The binder covered a largely helical surface of its target, the PsrA tetracyclin repressor-like C-terminal domain-containing protein from Novosphingobium sp. Part of that surface was hydrophobic, built from a tryptophan, a phenylalanine, methionines and aliphatic side chains. Beside it, near the N-terminus, ran a positively charged edge of arginines.

Target sequence: MLDRADRTVERWIGAMMECCPAFTREDAIWAFSFMIGAIYSWQLIDHRYDRMIGAKSSQTMDRVNADIVEFCCSGIHAMAALRTPRA

Starting design, a 90-residue minibinder: SKVEELLEKYGGKKPEGKSLEDIVEMAIDYMGLVNNEEFKEDMEEIMDIVGMSEEEYEELKKMPPEEQFLVVSELLDMLKEILEEEKKKN

Computed backbone of the complex, before any changes:
Amino acid sequence: MLDRADRTVERWIGAMMECCPAFTREDAIWAFSFMIGAIYSWQLIDHRYDRMIGAKSSQTMDRVNADIVEFCCSGIHAMAALRTPRA
Amino acid sequence: SKVEELLEKYGGKKPEGKSLEDIVEMAIDYMGLVNNEEFKEDMEEIMDIVGMSEEEYEELKKMPPEEQFLVVSELLDMLKEILEEEKKKN
Repeated sequence: MLDRADRTVERWIGAMMECCPAFTREDAIWAFSFMIGAIYSWQLIDHRYDRMIGAKSSQTMDRVNADIVEFCCSGIHAMAALRTPRA
Repeated sequence: SKVEELLEKYGGKKPEGKSLEDIVEMAIDYMGLVNNEEFKEDMEEIMDIVGMSEEEYEELKKMPPEEQFLVVSELLDMLKEILEEEKKKN
């Protein structure tokens, strides 16, 4: 099954490298993996975070998704900055 | 067509040429489909349309959800290819 998805994986990794030219392919694979992990940890569990907060979360789905976008983009840009040589 | 209906329900975007923000948003959308009840109900039909075997479906169910995301992305790409072929006949 994952063999059928190899072209799709290459598309996502390629897009990551286009956004972050300082990345090697391995860097892009890790950045992609971190992004997926962050999204997955939020989307898997509806009630866990309410229990951890001690009340129903005050955030809407749209606001959490916006926070995830900002979190991932900032983190991936930071990875790219660490790999950018000084001129 | 049925393929067109499925693509309108679930989308079929590609990450090439997109900003990093758009890439993350697309990943959020596709990961959401992994847990979407309506998408799960349509999954068997989608897999039949794209020619996925029962063995491949059982393998999919055993995957971690983050790997299931990759399969969802590929399934939507395959539906898009099928729709393009259907439109060439019109």

All structures and binding outcomes described here were computed predictions, not measurements.

The binder's helix 2 laid L20, I23, V24, A27, I28 and M31 across the hydrophobic patch. Its helix 5 added F69 and L70 and presented E74 and D77 to the arginines. Each step introduced mutations into the incumbent, the best design so far, and they were carried forward only if the variant replaced it. Mutations always refer to binder residues.

## Step 1: I23→L and M78→E

The mutations I23→L and M78→E left predicted binding about the same, so the starting design remained the incumbent. Leucine kept the isoleucine's contacts with target W12 and A15 but lost M35. On helix 5, M78 had only grazed target R4, whereas glutamate formed a salt bridge with it. The two changes may have offset each other, or each may have mattered little.

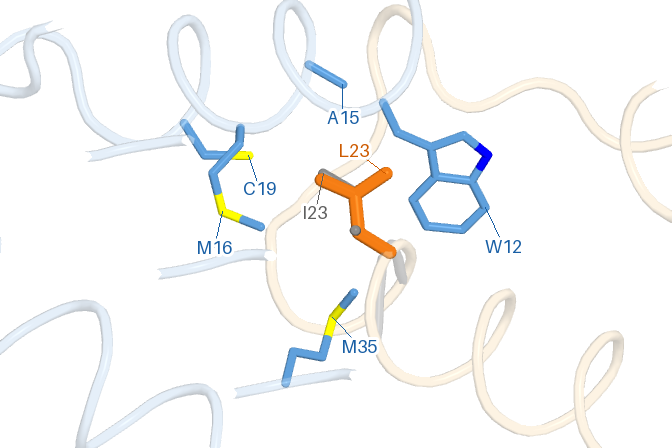
I23→L beside target W12, A15 and M35, with the old side chain in gray, the new one in orange and target residues in blue. Here and below, any dashes link polar atoms that lie close in one sampled model; some don't hold up in repeat predictions, and the text doesn't count them.

## Step 2: E21→T and E74→D

Combining E21→T with E74→D brought neither a predicted gain nor a loss. Threonine largely withdrew from target V69 and C73. Binder E74 had lain against target R4 and A5, paired with R7 and hydrogen-bonded to T8; the shorter aspartate concentrated on R4 and made its salt bridge there. Neighboring arginines apparently offered an acid alternative partners.

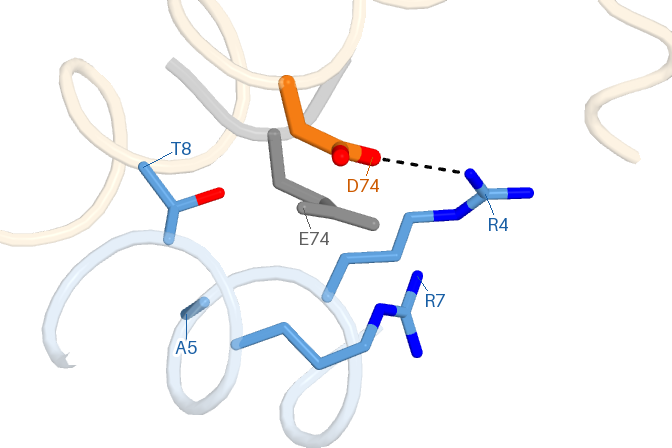
E74→D among target R4, A5, R7 and T8.

## Step 3: M63→S and P65→V

The predicted effect of M63→S and P65→V was neutral. In the loop before helix 5, serine gave up the methionine's contacts with target M1 and L2. Valine stayed against target Y40, as proline had, and also reached L44. The loop's hold on the target's N-terminus thus seemed dispensable, at least alongside the valine.

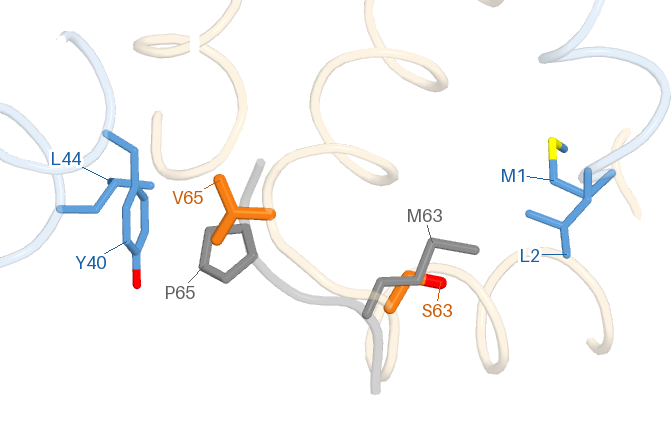
P65→V and M63→S with target M1, L2, Y40 and L44.

## Step 4: Y30→R and E66→R

With Y30→R and E66→R, the design was expected to bind about as well as the incumbent. Binder R30 took over the tyrosine's contact with target W12, and binder R66 rested on target I36, which the glutamate had only brushed. Binder S73 lost its hydrogen bond to target W12. Arginine's long aliphatic stem can lie against nonpolar groups, which may explain the tolerance.

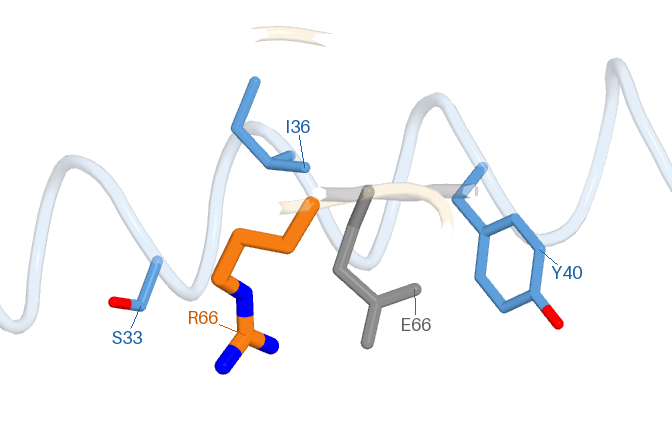
E66→R near target S33, I36 and Y40.

## Step 5: E16→D and E81→Y

Predicted binding held steady after E16→D and E81→Y. Shortening the loop residue E16 removed its salt bridge to target R11. On helix 5, E81 had been marginally in touch with target R7, and tyrosine found no lasting partner. Exposed salt bridges compete with water, so the lost one may have been worth little.

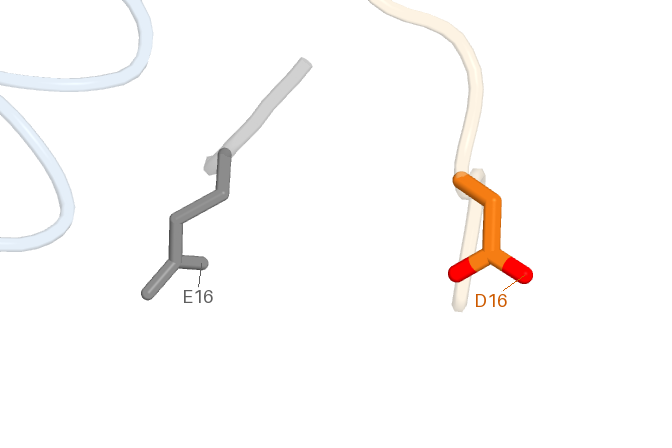
E16→D, with the old binder superimposed on the new pose and no target residue near enough to draw.

## Step 6: E21→K and F69→E

E21→K and F69→E were predicted neither to improve nor to impair binding. Lysine retained target V69 but let go of C73. Glutamate occupied the phenylalanine's place against target W12, F32 and I36, a nonpolar setting that would normally disfavor a charge. Binder L70 and S73 gained contact with target W12, perhaps compensating for the missing ring.

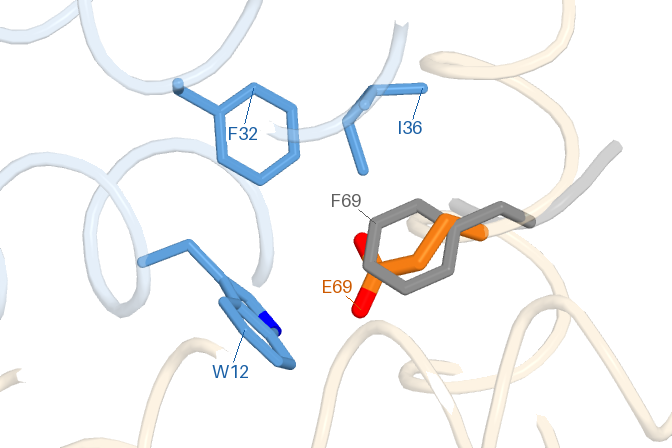
F69→E against target W12, F32 and I36.

## Step 7: K18→W and D77→N

Introducing K18→W and D77→N made no appreciable difference to the prediction. The loop lysine had skimmed target C19, while tryptophan settled against target W12. The uncharged asparagine lost the aspartate's salt bridge to target R11 and its hydrogen bond to T8. New nonpolar packing may have balanced these polar losses.

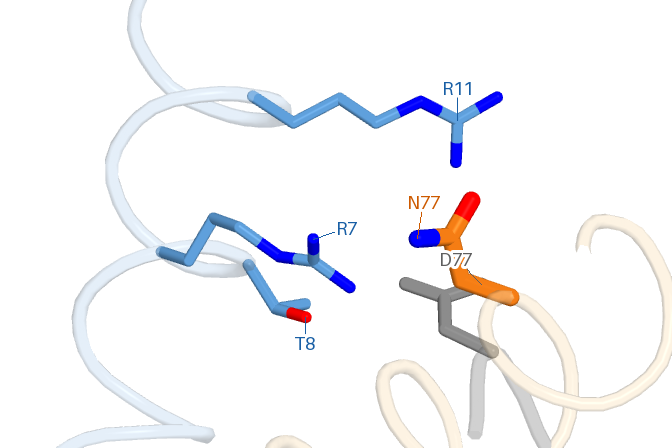
D77→N beside target R7, T8 and R11.

## Step 8: V24→I and L70→E

The variant carrying V24→I and L70→E was predicted to bind much like the incumbent. Isoleucine preserved the valine's contacts with target M35, V69 and C72 and extended to C73, so this hydrophobic site had room for a slightly larger side chain. At binder position 70, glutamate kept target V9 but lost F32. The salt bridge between binder E74 and target R7 also disappeared.

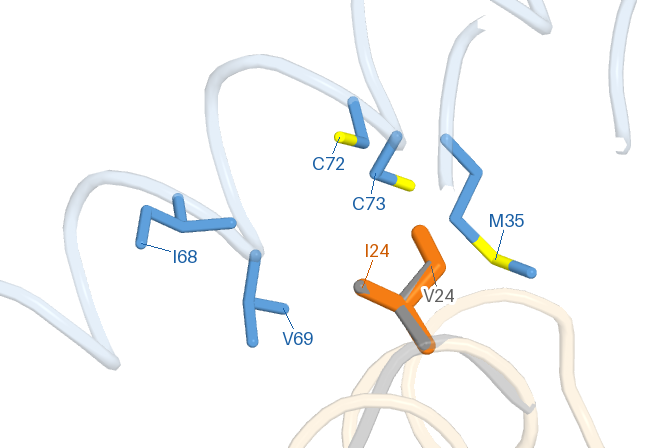
V24→I among target M35, V69, C72 and C73.

## Step 9: E25→R and V71→I

E25→R together with V71→I had a neutral predicted effect. Arginine leaned on target V69, which the glutamate had scarcely reached, and isoleucine added target A5 to the valine's contact with M1. These modest additions apparently buried too little surface to matter.

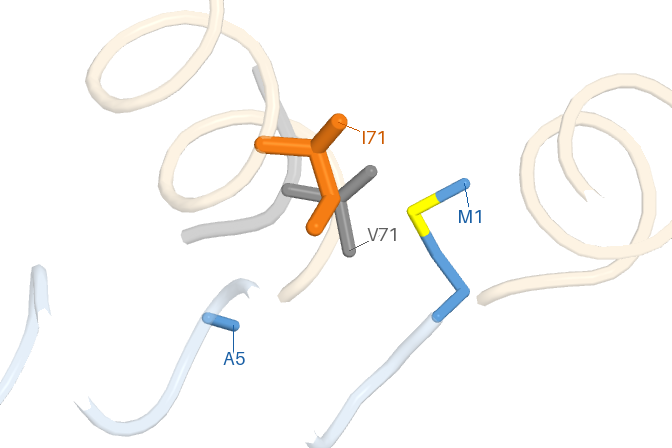
V71→I beside target M1 and A5.

## Step 10: E21→Q and F69→M

No predicted gain or loss followed from E21→Q and F69→M. Glutamine stayed on target V69 and lost C73, as lysine had. Methionine, nonpolar but more flexible than phenylalanine, held target W12 and F32 while giving up I36. Binder L70 again came against target W12, suggesting that a neighbor could fill in when the ring was removed.

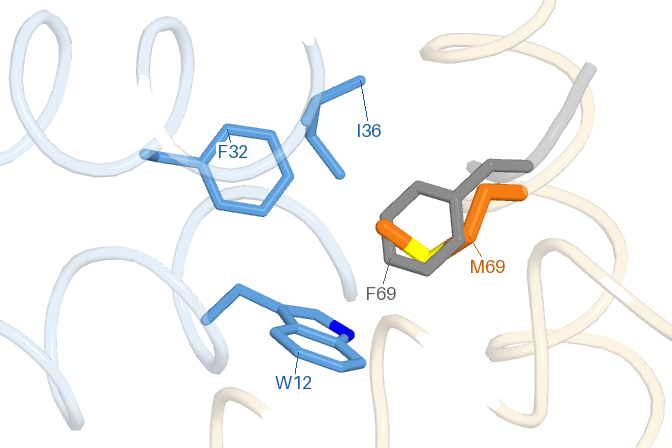
F69→M with target W12, F32 and I36.

## Step 11: M26→L and F69→E

Pairing M26→L with F69→E left the expected binding strength essentially unchanged. Leucine replaced methionine against target W12, a conservative exchange. This time glutamate touched target W12 and I36 but not F32, while binder L70 and S73 again closed in on W12. Position 69 did not appear to require an aromatic ring.

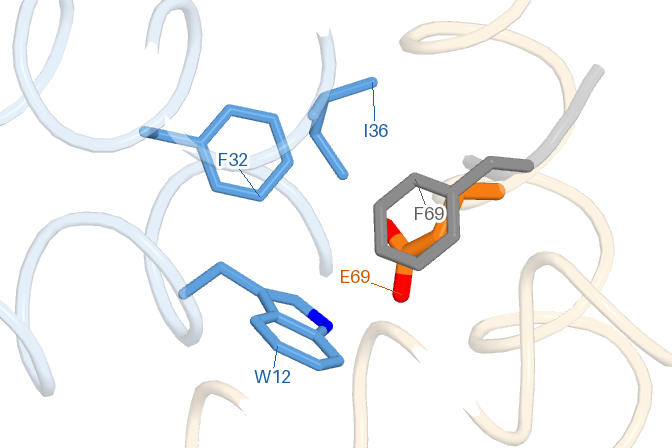
F69→E near target W12, F32 and I36.

## Step 12: E8→K and E74→D

After E8→K and E74→D, predicted binding was level with the incumbent's. Binder position 8, on helix 1, had no stable contact with the target in either form. Aspartate at position 74 lost the glutamate's contacts with target A5 and T8 but formed salt bridges to both R4 and R7. The extra charge pairing may only have made up for what was lost.

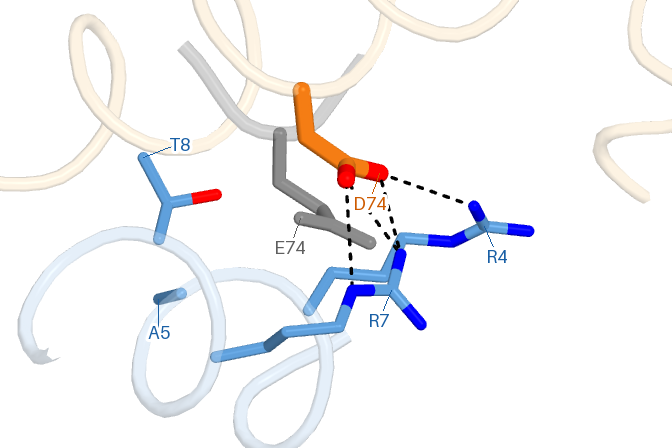
E74→D facing target R4, A5, R7 and T8.

## Step 13: V24→D and P65→Q

V24→D and P65→Q produced a large predicted loss, and the variant was discarded. Binder V24 had nestled among target M35, V69 and C72, and binder P65 had rested on target Y40. The variant could not be placed reliably on the target, so its new contacts were unknown.

Aspartate was the likelier cause, since burying a short, charged side chain strips away its water without supplying a partner. The tolerance of nonpolar isoleucine at position 24, and of valine in place of P65, fitted that inference, although neither mutation was tested alone.

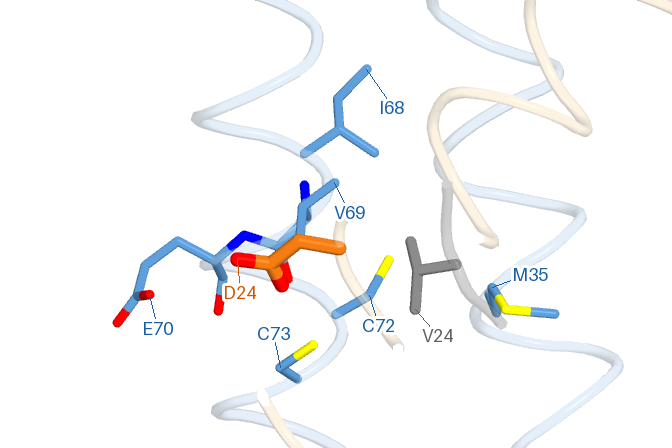
V24→D, with the variant superimposed on the earlier design's pose, near target M35, V69 and C72.

## Step 14: E59→D and P65→H

The design with E59→D and P65→H was expected to be neither a stronger nor a weaker binder. On helix 4, aspartate lost the glutamate's faint contact with target M1. Histidine stayed against target Y40, hydrogen-bonded to it and reached L44, but farther along helix 5 the binder lost contacts with target M1, R7 and V9. Position 65 could evidently accept a polar residue, which strengthened the suspicion against V24→D.

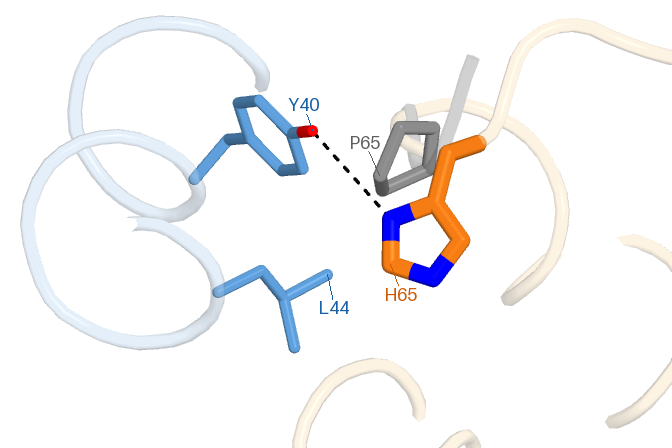
P65→H beside target Y40 and L44.

## Step 15: E16→R and E25→N

E16→R and E25→N left the prediction about where it stood. Arginine replaced the salt bridge to target R11 with a close approach of like charges, while asparagine, like the glutamate before it, only brushed target V69. Solvent around the loop may have screened the repulsion.

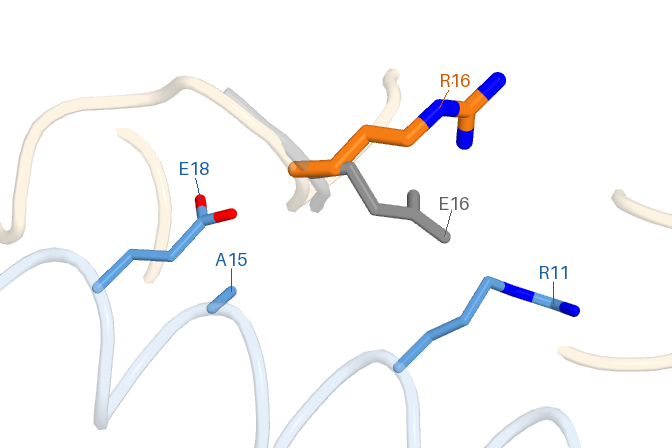
E16→R near target R11, A15 and E18.

## Step 16: I23→V and E25→R

For I23→V with E25→R, the predicted effect was negligible. The smaller valine retained target W12 but no longer reached A15 or M35. Arginine again made fuller contact with target V69 than glutamate had. Trimming position 23 seemed acceptable with a side chain that remained hydrophobic.

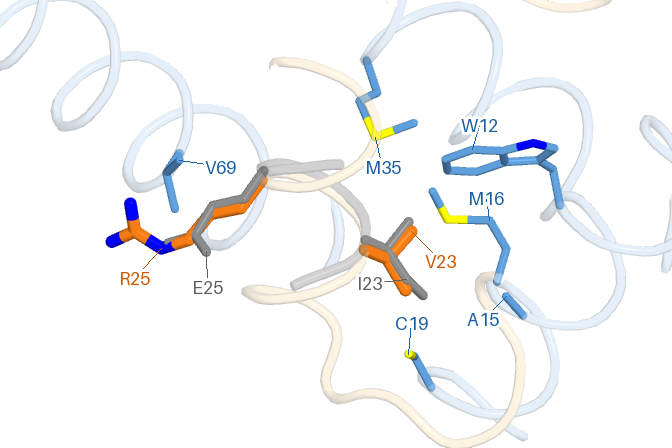
I23→V and E25→R with target W12, A15, M35 and V69.

## Step 17: K14→Q and I23→V

K14→Q and I23→V gave about the same predicted binding, so the starting design was still the incumbent. The loop residue K14 had held a positive charge close to target R11, and glutamine offered a hydrogen bond instead. Valine again lost target A15 and M35. Any benefit from relieving the repulsion was apparently small or offset by the thinner packing.

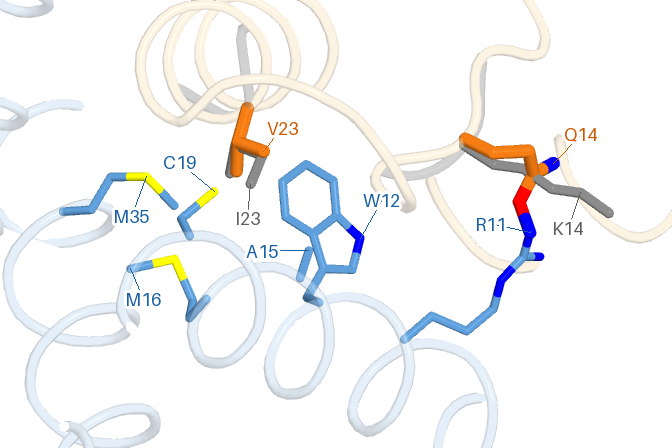
I23→V and K14→Q with target R11, W12, A15 and M35.

## Step 18: F39→V and E74→D

With F39→V and E74→D, the design was predicted to bind more tightly, and it became the incumbent. Binder position 39, in a loop, had no lasting target contact before or after. Aspartate kept the contact with target R4 and the hydrogen bond to T8, but lost A5 and the salt bridge to R7. Elsewhere, binder I23, P65 and E66 gained contacts with target M16, I36 and F32, respectively, while A27, I28 and M31 on helix 2 lost some packing.

These contacts did not clearly explain the gain. Because both earlier variants with E74→D had been neutral, F39→V may have helped indirectly by adjusting how the helices sat, but only the pair could be credited.

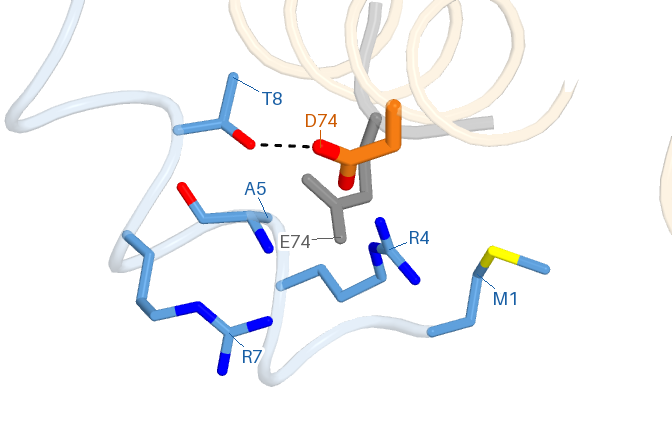
E74→D surrounded by target M1, R4, A5, R7 and T8.

## Step 19: E66→L and M78→E

Adding E66→L and M78→E to the new incumbent was predicted to improve binding, and both were kept. Binder E66 had lain against target F32 and I36 and hydrogen-bonded to S33; leucine only grazed F32 and I36. Glutamate at position 78 turned a marginal contact with target R4 into a salt bridge, and binder N35 gained a hydrogen bond to target Q43.

The pair removed an acid from a hydrophobic patch and placed one by the arginines, a plausible reason for the gain. However, M78→E had been part of a neutral variant in step 1, as had E66→R in step 4, so the benefit may have depended on the combination or the new background.

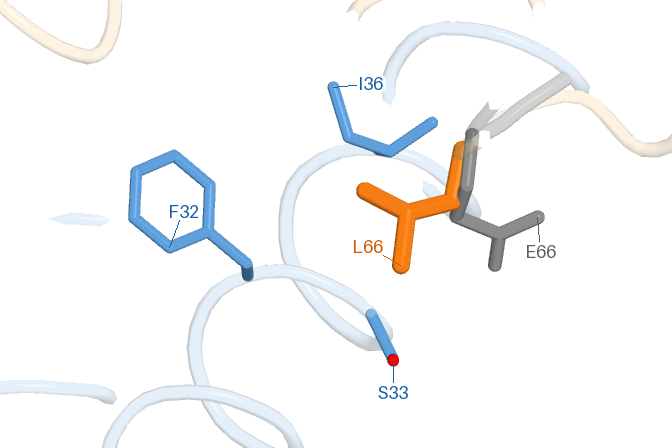
E66→L beside target F32, S33 and I36.

## What the target wanted from a binder

The best design came from step 19 and carried F39→V, E66→L, E74→D and M78→E. It was predicted to bind far more tightly than the starting design, with a confidently modelled interface.

Final sequence: SKVEELLEKYGGKKPEGKSLEDIVEMAIDYMGLVNNEEVKEDMEEIMDIVGMSEEEYEELKKMPPLEQFLVVSDLLDELKEILEEEKKKN

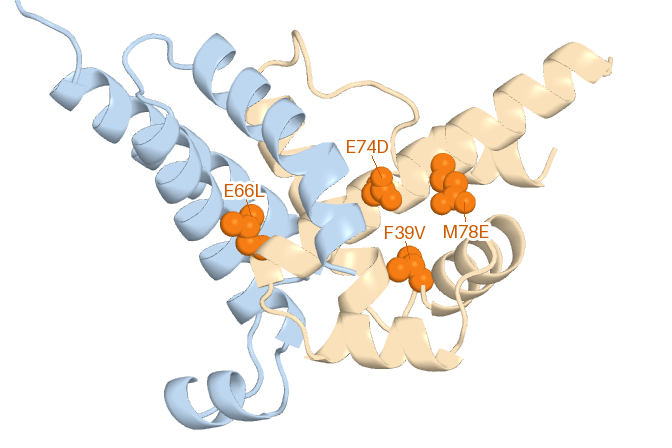
The final complex, with the target in pale blue, the binder in pale orange and side chains that differ from the start as orange spheres.

The predictions favored a hydrophobic face on helix 2, with binder L20, I23, V24, A27, I28 and M31 covering the patch around target W12, M35, I39 and V69. Position 23 accepted isoleucine, leucine or valine, and position 24 valine or isoleucine. A buried charge at position 24 was the clearest thing to avoid, although that lesson rested on a paired mutation.

On helix 5, the favored design placed F69, L70 and S73 against target W12 and set the acids D74, D77 and E78 opposite target R4, R7 and R11. It also had leucine at position 66 and, away from direct contact, valine at position 39, neither tested alone. Binder positions 16, 21, 25, 65 and even 69 tolerated quite different side chains, and an added contact seldom meant a predicted gain. Overall, the predictions favored nonpolar side chains over the target's hydrophobic patch and acidic ones along its arginine edge.